# Learning what GidA asks of an antibody, one mutation at a time

The target is the bacterial tRNA uridine 5-carboxymethylaminomethyl modification enzyme GidA.

Target sequence: MVENQIKYEGYIKRQLEEIEKYRRNEDTALPSDMDYDSIKALSSEVIQKLSDHRPETIGQASRLQGVTPASISILLVYLKTYKR

Starting antibody, heavy and light variable domains: VH: QVQLPESGPRLVKPSETLSLTCSVSGESISKKNYRWTWIRQHPGKGLEWIGNIEASGSTNYSPSLKTRLTISIDTSKNQFYLRLNSATAADTAVYYCARRGPLIPPNSSKGSDENVWGQGTTVTVSS VL: DIVMTQSPLSLPVTPGEPASISCRSSQSLVDSDGINFLDWYLQKPGQSPQLLIYLASNRFSGVPDRFSGSGSGTYFTLKISRVEAEDVGVYYCMQQFQSPRTFGQGTKVEIK

Modelled complex:
């Protein structure tokens, strides 16, 4: 009983942290002229989706069918390293 | 394989303009995600970042060199250039061009170099 | 400008032994998301610099796993778990947190 509550509370804490991370990045802008073809870590399917839809933000990109959390992580690292 | 040979005069007289060319092969310089960069290494000293240019023509210059510095790009020749006016002995260095790309998790990057340097060219500023 | 200070500036090593190089920045290099904008380069004798570690702890493509980077904020460390003869050269840290990008003075690693 206590063991299950501790595991459940840890799970809830991690979920809240993930929600806040996504909220923090949801409005992160994607340049309108971004060259997704040059981001070699992305799959061809994801490249095509992003190039066709041209989402304005990371949040919009994350809601496209076939765009995985891994793809979003790649985009976030790309944006932080490229613009600096 | 991407290569970035530097070329230009090895000896420059004081007060004259130091001019170098970086010729990019193995990839188009028109890609928007790269910064085409000049870096120099002074004799017996470390590395100094000079500046960079993007395919759009957008530049970023070291503040200490900005008043004498022009970096330009010619996408039709697949080249970018360094001009440093009013050269002095302090500009004596090995000059490198480099491609700096976004650095992302390496899973597929074994066959991809996102940070590539030329071999360097020595420029001496002397009478 | 952010000043980057390396220690030691000269590091004689015996092959097979570990080596450690530190880099200190005059300002914090970590952003609000915990990303540290610090890279490590190696310049082997007669060669151009090559990237080893980016964003404090990520090994660049083709870099052996005996190289590791750590640290955050203003203090960073590059470690070589077992030095090999091919590891000789000058090691540089570089910050990419803000313009102008600045390098440390270099640490010359050589076989003693």
């Amino acid at each position: 009983m206590v063991e299950n509550q501790i595991k459940y509370e840890g799970y809830i804490k991690r979920q809240l942290e993930e929600i806040e991370k996504y909220r923090r990045n949801e409005d992160t802008a994607l340049p309108s002229d971004m060259d997704y073809d040059s981001i070699k870590a992305l799959s061809s399917e994801v490249i095509q989706k992003l190039s066709d839809h041209r989402p304005e933000t990371i949040g919009q990109a994350s809601r496209l069918q076939g765009v995985t959390p891994a793809s979003i992580s790649i985009l976030l690292v790309y944006l932080k390293t490229y613009k600096r | 394989q991407v290569q970035l040979p530097e070329s230009g005069p090895r000896l420059v007289k004081p007060s004259e303009t130091l001019s170098l060319t970086c010729s990019v092969s193995g990839e188009s310089i028109s890609k928007k995600n790269y910064r085409w960069t000049w870096i120099r290494q002074h004799p017996g000293k470390g590395l100094e970042w000079i500046g960079n240019i993007e395919a759009s023509g957008s530049t970023n210059y070291s503040p200490s060199l900005k008043t004498r510095l022009t970096i330009s790009i010619d996408t039709s020749k697949n080249q970018f250039y360094l001009r440093l006016n009013s050269a002095t002995a302090a500009d004596t260095a090995v000059y490198y061009c480099a491609r700096r790309g976004p650095l992302i998790p390496p899973n597929s990057s074994k066959g991809s170099d996102e940070n590539v340097w030329g071999q360097g060219t020595t420029v001496t500023v002397s009478s | 400008d952010i000043v980057m200070t390396q220690s030691p500036l000269s590091l004689p090593v015996t092959p097979g032994e570990p080596a450690s190089i530190s880099c200190r920045s005059s300002q914090s290099l970590v952003d609000s998301d915990g990303i540290n904008f610090l890279d490590w380069y190696l310049q082997k004798p007669g060669q151009s610099p090559q990237l080893l570690i980016y964003l404090a702890s990520n090994r660049f493509s083709g870099v052996p796993d005996r190289f590791s980077g750590s640290g955050s904020g203003t203090y960073f460390t590059l470690k070589i778990s077992r030095v090999e003869a091919e590891d000789v050269g000058v090691y540089y840290c570089m910050q990419q947190f803000q313009s102008p990008r600045t390098f440390g003075q270099g640490t010359k690693v050589e076989i003693k």

Every structure and binding outcome below is computed from predicted interfaces; nothing here has been measured. Binder residues carry the prefix H: or L: and are numbered sequentially along each chain.

## H:S112L/L:L55V

Q: Determine whether the H:S112L/L:L55V variant retains, exceeds, or falls short of the predicted binding of the reference, which here is the starting antibody. H:S112 sits in CDR-H3 and L:L55 in CDR-L2. The model can't place the reference reliably on the target, so neither residue has a contact we can trust.

A: It falls short of it, by prediction, and the reference stays. The variant can't be placed reliably either, so the contacts offer no explanation. One mutation swaps a small polar side chain for a greasy one, the other trims a greasy one, and their effects can't be separated.

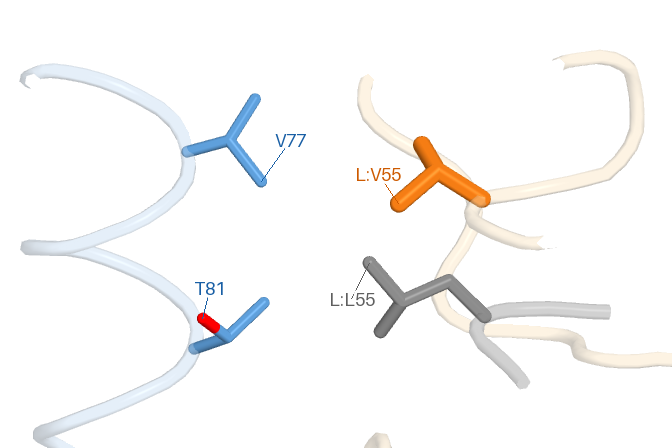
L:L55V in close-up, with the old side chain in gray, the new one in orange and the target's V77 and T81 in blue. Each close-up shows one of several predicted models, with close polar atoms joined by dashes; the text follows the consensus of the predictions, so the two can differ.

## H:N33Q

Q: Would H:N33Q be considered an affinity-maturing change? H:N33 is in CDR-H1, and the reference still has no dependable pose to say what it touches. The mutation keeps the amide group and lengthens the side chain by one carbon.

A: Yes, it is predicted to mature affinity, and this variant becomes the reference. H:Q33 now hydrogen-bonds to the target's S38 and rests against its Y82. The longer side chain may simply reach what asparagine could not, though without a reliable earlier pose that remains a guess.

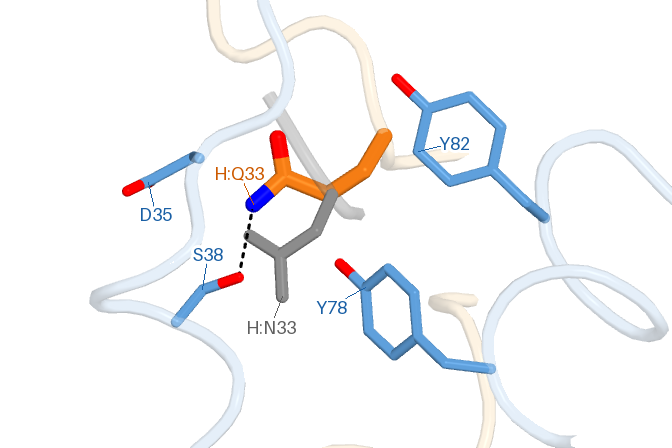
H:N33Q in close-up, with the target's D35, S38, Y78 and Y82.

## H:L103Q/L:F37S

Q: What's the verdict on H:L103Q/L:F37S? In the new reference, H:L103 of CDR-H3 makes a backbone hydrogen bond to the target's T81 and also packs against it. L:F37 of CDR-L1 lies against the target's K80 and R84.

A: Unfavourable, with much weaker binding predicted, so the reference is kept. The model no longer finds a trustworthy placement, and no new contacts can be read. Both mutations replace a hydrophobic side chain with a polar one, which probably costs packing, but the pair doesn't show which loss matters more.

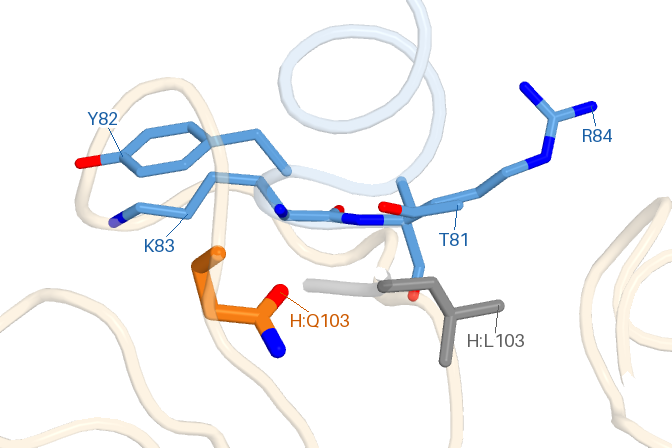
H:L103Q laid onto the earlier design's pose, with the target's T81, Y82, K83 and R84.

## H:I104Y/L:L55E

Q: Before I put H:I104Y/L:L55E on the order sheet, tell me: does it hurt binding to the target? H:I104, in CDR-H3, packs against the target's I39, A41 and Y78. L:L55, in CDR-L2, packs on its T81.

A: Yes, binding is predicted to suffer badly, and the reference doesn't change. Once again the pose is lost. Tyrosine may be too bulky for the space isoleucine filled, and glutamate gives up a greasy contact for a charge. Either could be responsible, or both.

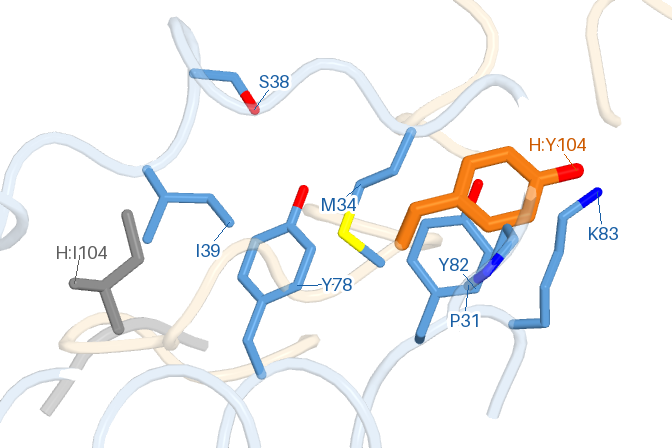
H:I104Y laid onto the earlier design's pose, with the target's P31, M34, S38, I39, Y78, Y82 and K83.

## H:I104T/L:Q96M

Q: Determine whether the H:I104T/L:Q96M variant retains, exceeds, or falls short of the predicted binding of the reference. H:I104 has the same three neighbours as before: the target's I39, A41 and Y78. L:Q96, in CDR-L3, makes a backbone hydrogen bond to the target's R84.

A: It exceeds it, by prediction, and becomes the new reference. H:T104 packs on the target's I74 and Y78, while L:M96 has only slight contact with R84. H:L103 and H:P105 also lose packing, on T81 and I74 respectively. Since the contact list gets shorter, it doesn't explain the gain. A smaller side chain at H:104 may fit more easily, but the credit can't be divided between the two mutations.

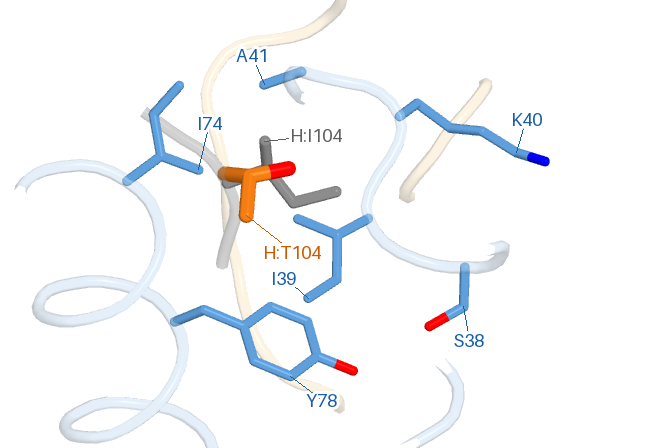
H:I104T in close-up, with the target's S38, I39, K40, A41, I74 and Y78.

## L:D33A

Q: Would L:D33A be considered an affinity-maturing change? L:D33, in CDR-L1, is a busy residue. It forms salt bridges with the target's R24 and K80, hydrogen-bonds to N25 and packs on K80.

A: No, it is predicted to erode affinity, and the reference remains in place. L:A33 keeps only glancing contact with those three target residues. H:L103 and H:P105 recover packing on T81 and I74, yet that doesn't make up the difference. The likely reason is charge: alanine has none to offer two basic residues.

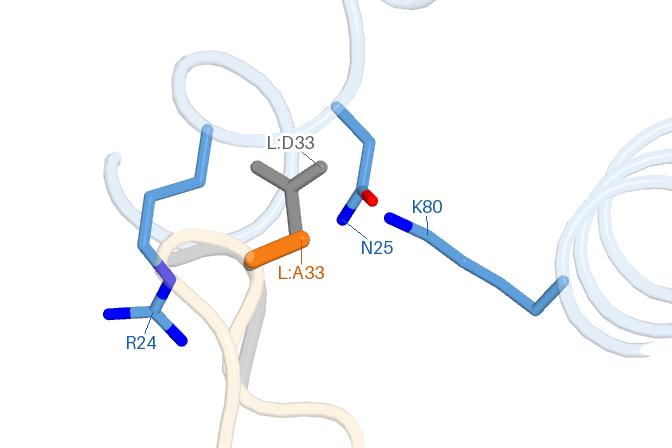
L:D33A, with the old binder laid onto the new pose, and the target's R24, N25 and K80.

## H:Q33I/L:L55H

Q: What's the verdict on H:Q33I/L:L55H? H:Q33, gained earlier in CDR-H1, now packs on the target's Y82. L:L55 packs on its T81.

A: Unfavourable, with far weaker binding predicted; the reference holds. The pose becomes unreliable, so no replacement contacts can be named. Isoleucine can't hydrogen-bond through its side chain, and histidine is more polar than leucine. Either change could plausibly hurt, and this variant doesn't isolate them.

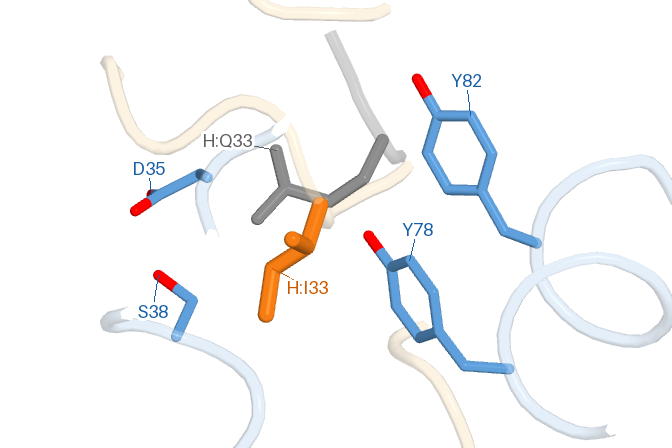
H:Q33I in close-up, with the target's D35, S38, Y78 and Y82.

## L:F97E

Q: Before I put L:F97E on the order sheet, tell me: does it hurt binding to the target? L:F97 is in CDR-L3, where its backbone hydrogen-bonds to the target's R84. Its aromatic side chain has no listed contact.

A: No, it is actually predicted to help, and the variant becomes the reference. The backbone hydrogen bond survives, and the new glutamate adds a salt bridge to R84. Opposite charges meeting is the probable reason. H:P105 also regains packing on the target's I74, while H:R35 drops a hydrogen bond to the backbone of K83.

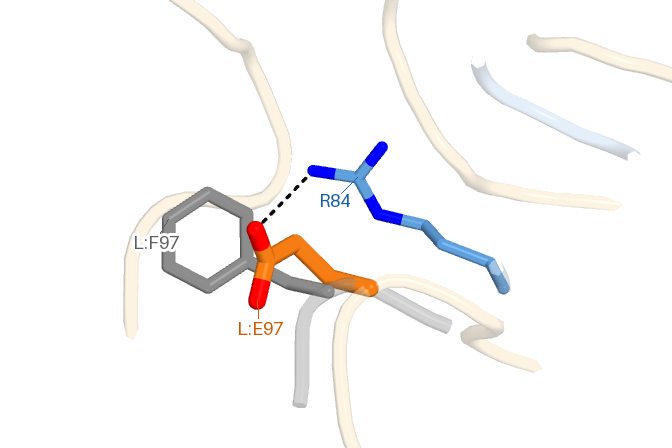
L:F97E in close-up, with the target's R84.

## H:P105L/L:S32A

Q: Determine whether the H:P105L/L:S32A variant retains, exceeds, or falls short of the predicted binding of the reference. H:P105, in CDR-H3, packs on the target's I74 and V77. L:S32, in CDR-L1, makes only minor contact with its R24.

A: It exceeds it, by prediction, and takes over as the reference. H:L105 packs on V77 alone, and L:A32 makes a backbone hydrogen bond to R24. Elsewhere, H:R35 regains its bond to the backbone of K83, and H:S108 packs on K40. Leucine is a natural partner for valine, but the mutations came together, so neither can claim the gain.

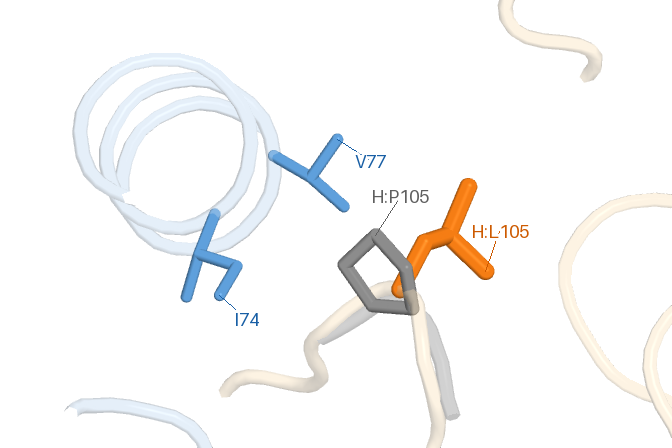
H:P105L in close-up, with the target's I74 and V77.

## H:K32R

Q: Would H:K32R be considered an affinity-maturing change? H:K32, in CDR-H1, packs on the target's D33 and forms a salt bridge with it.

A: No, affinity is predicted to stay flat, and the reference isn't replaced. H:R32 keeps the salt bridge, though not the packing. Both side chains are positively charged, which is probably what the acidic D33 responds to.

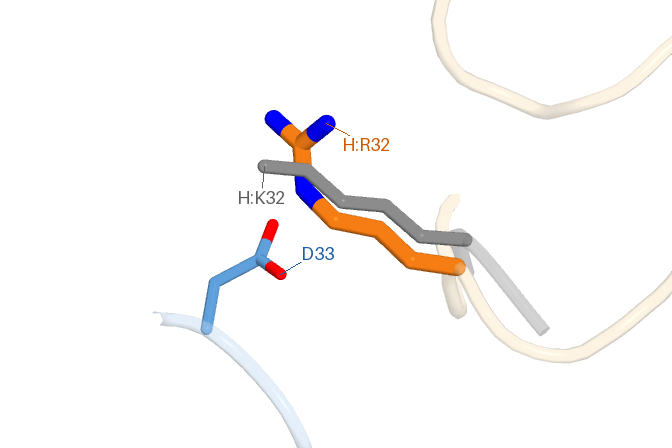
H:K32R in close-up, with the target's D33.

## L:R101K

Q: What's the verdict on L:R101K? The side chain of L:R101, in CDR-L3, hydrogen-bonds to the backbone of the target's R84.

A: Neutral: predicted binding is essentially unchanged, and the reference carries on. L:K101 makes the same kind of hydrogen bond to the same backbone, so one basic side chain seems able to stand in for the other.

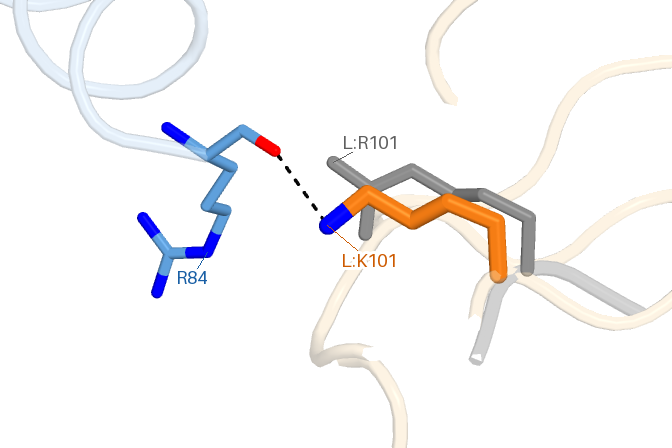
L:R101K in close-up, with the target's R84.

## L:F37K

Q: Before I put L:F37K on the order sheet, tell me: does it hurt binding to the target? L:F37 still packs on the target's K80 and R84, and this time the position changes alone.

A: Yes, binding is predicted to suffer severely, and the reference stands. L:K37 barely meets K80 and loses R84. CDR-H3 shifts its contacts too, some gained and some lost. Lysine gives up the aromatic surface and brings a positive charge towards two others, a likely source of repulsion.

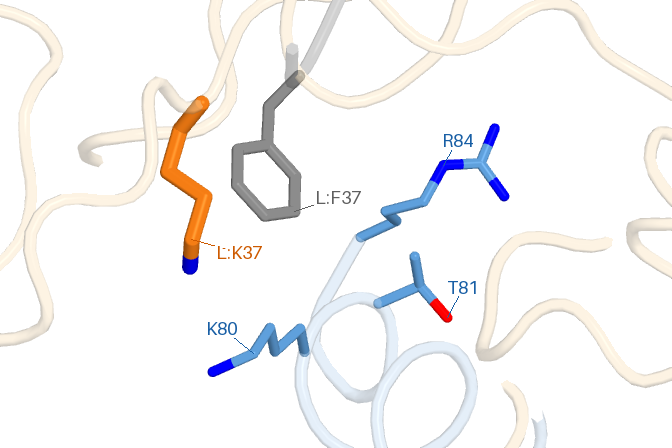
L:F37K in close-up, with the target's K80, T81 and R84.

## L:R101L

Q: Determine whether the L:R101L variant retains, exceeds, or falls short of the predicted binding of the reference. L:R101 has its side-chain hydrogen bond to the backbone of R84, which leucine cannot make.

A: It retains it, by prediction, so the reference is unchanged. L:L101 has little contact with R84. H:T104 picks up hydrogen bonds to the backbones of the target's I74 and Y78, while H:R35 and H:S108 lose contacts. Those gains may offset the losses; at any rate, the bond at L:101 looks dispensable in the model.

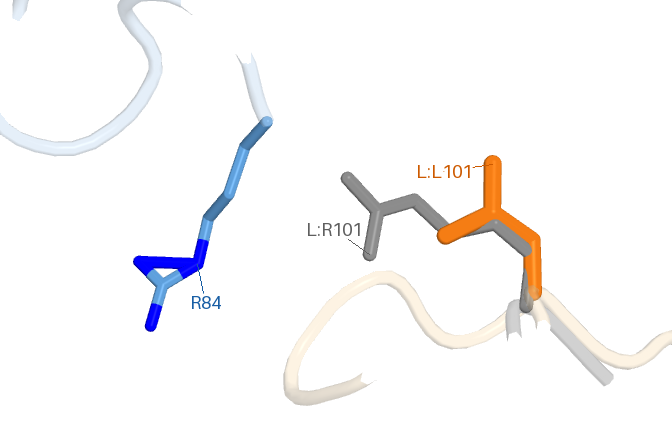
L:R101L in close-up, with the target's R84.

## L:I35Y

Q: Would L:I35Y be considered an affinity-maturing change? L:I35, in CDR-L1, packs on the target's K80.

A: No, it is predicted to erode affinity, and the reference is retained. L:Y35 actually touches more, packing on V77 as well as K80. Several heavy-chain contacts rearrange, including the loss of H:P102 packing on T81. The contacts don't settle the matter, though tyrosine's extra bulk may disturb its surroundings.

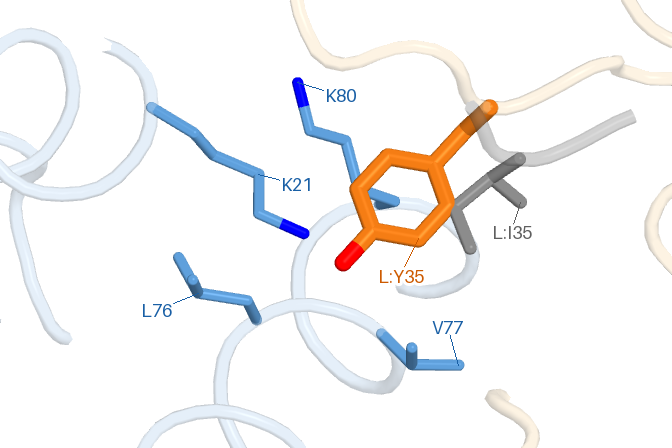
L:I35Y in close-up, with the target's K21, L76, V77 and K80.

## H:S108E/L:D33Q

Q: What's the verdict on H:S108E/L:D33Q? H:S108, in CDR-H3, packs on the target's K40 and A41. L:D33 holds its salt bridges to R24 and K80, its hydrogen bond to N25, and packing on K21 and K80.

A: Unfavourable, with much weaker binding predicted, and the reference survives. H:E108 finds no lasting partner on the target. L:Q33 still hydrogen-bonds to K80 and packs there, but both salt bridges are gone. Losing the negative charge at L:33 is a plausible cause, in line with L:D33A, though H:S108E may contribute.

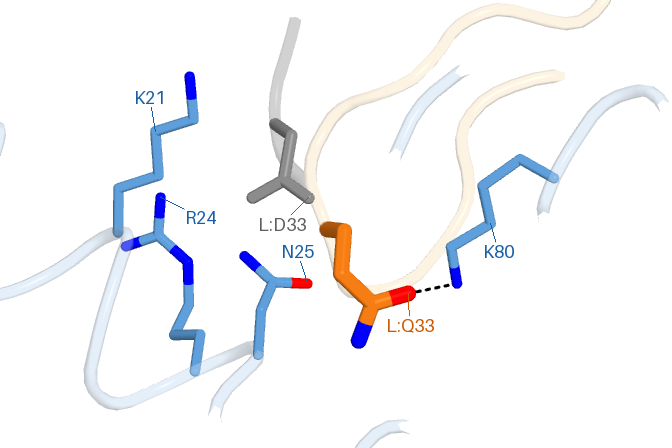
L:D33Q in close-up, with the target's K21, R24, N25 and K80.

## H:S108L

Q: Before I put H:S108L on the order sheet, tell me: does it hurt binding to the target? H:S108 packs on the target's K40 and A41, and here it changes by itself.

A: No, it's predicted to be essentially neutral, and the reference is kept. H:L108 packs on A41 but not K40, and H:T104 loses its own packing on A41. The larger greasy side chain seems to be tolerated without adding anything.

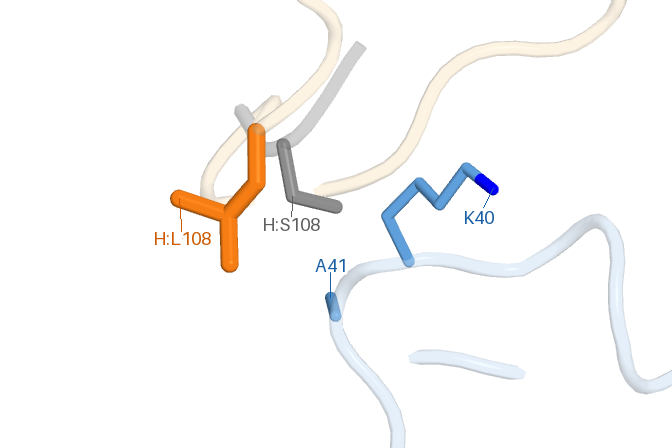
H:S108L in close-up, with the target's K40 and A41.

## The design that comes out ahead

The overall best is the H:P105L/L:S32A variant, which also carries H:N33Q, H:I104T, L:Q96M and L:F97E. It is predicted to bind far better than the starting antibody, and its modelled interface is now a confident one.

Final antibody, heavy and light variable domains: VH: QVQLPESGPRLVKPSETLSLTCSVSGESISKKQYRWTWIRQHPGKGLEWIGNIEASGSTNYSPSLKTRLTISIDTSKNQFYLRLNSATAADTAVYYCARRGPLTLPNSSKGSDENVWGQGTTVTVSS VL: DIVMTQSPLSLPVTPGEPASISCRSSQSLVDADGINFLDWYLQKPGQSPQLLIYLASNRFSGVPDRFSGSGSGTYFTLKISRVEAEDVGVYYCMQMEQSPRTFGQGTKVEIK

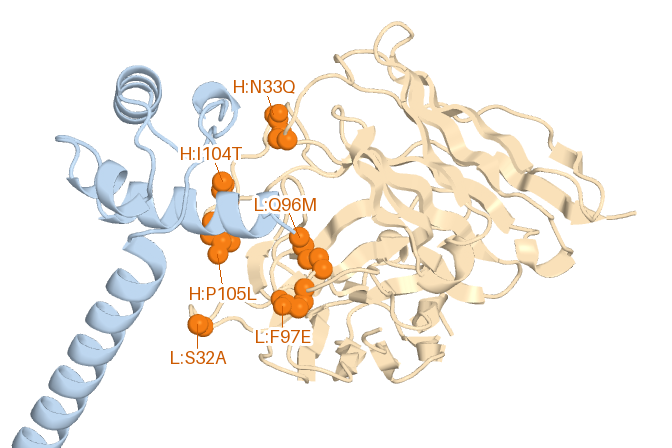
The whole final complex, with the target in pale blue, the binder in pale orange and the side chains that differ from the start as orange spheres.

## What this target wants from a binder

The predictions favor matching charge first. The target's R24, K80 and R84 are basic, and the light chain meets them with acids. L:33 should stay aspartate: alanine weakens predicted binding, and glutamine appears in a variant that does much worse. Glutamate at L:97 suits R84. On the heavy chain the signs reverse, and H:32 needs a positive charge facing the target's D33, with lysine and arginine about equal.

Next comes packing. L:37 favors phenylalanine; lysine alone is very costly, and serine appears in a pair that fails badly. L:35 favors isoleucine over tyrosine. Leucine looks worth keeping at H:103 and L:55, though every replacement there was tested alongside another mutation. Leucine at H:105 and threonine at H:104 belong to improved pairs, so their individual value is unproven, as is the harm from tyrosine at H:104.

At H:33, glutamine is the favored choice: it beats asparagine on its own, while the case against isoleucine comes from a pair. L:101 is forgiving, accepting arginine, lysine or leucine. H:108 takes serine or leucine, with glutamate doubtful.

What to avoid, then, is removing the acid at L:33, placing a positive charge at L:37, or trading greasy contacts for polar ones without a clear partner on the target.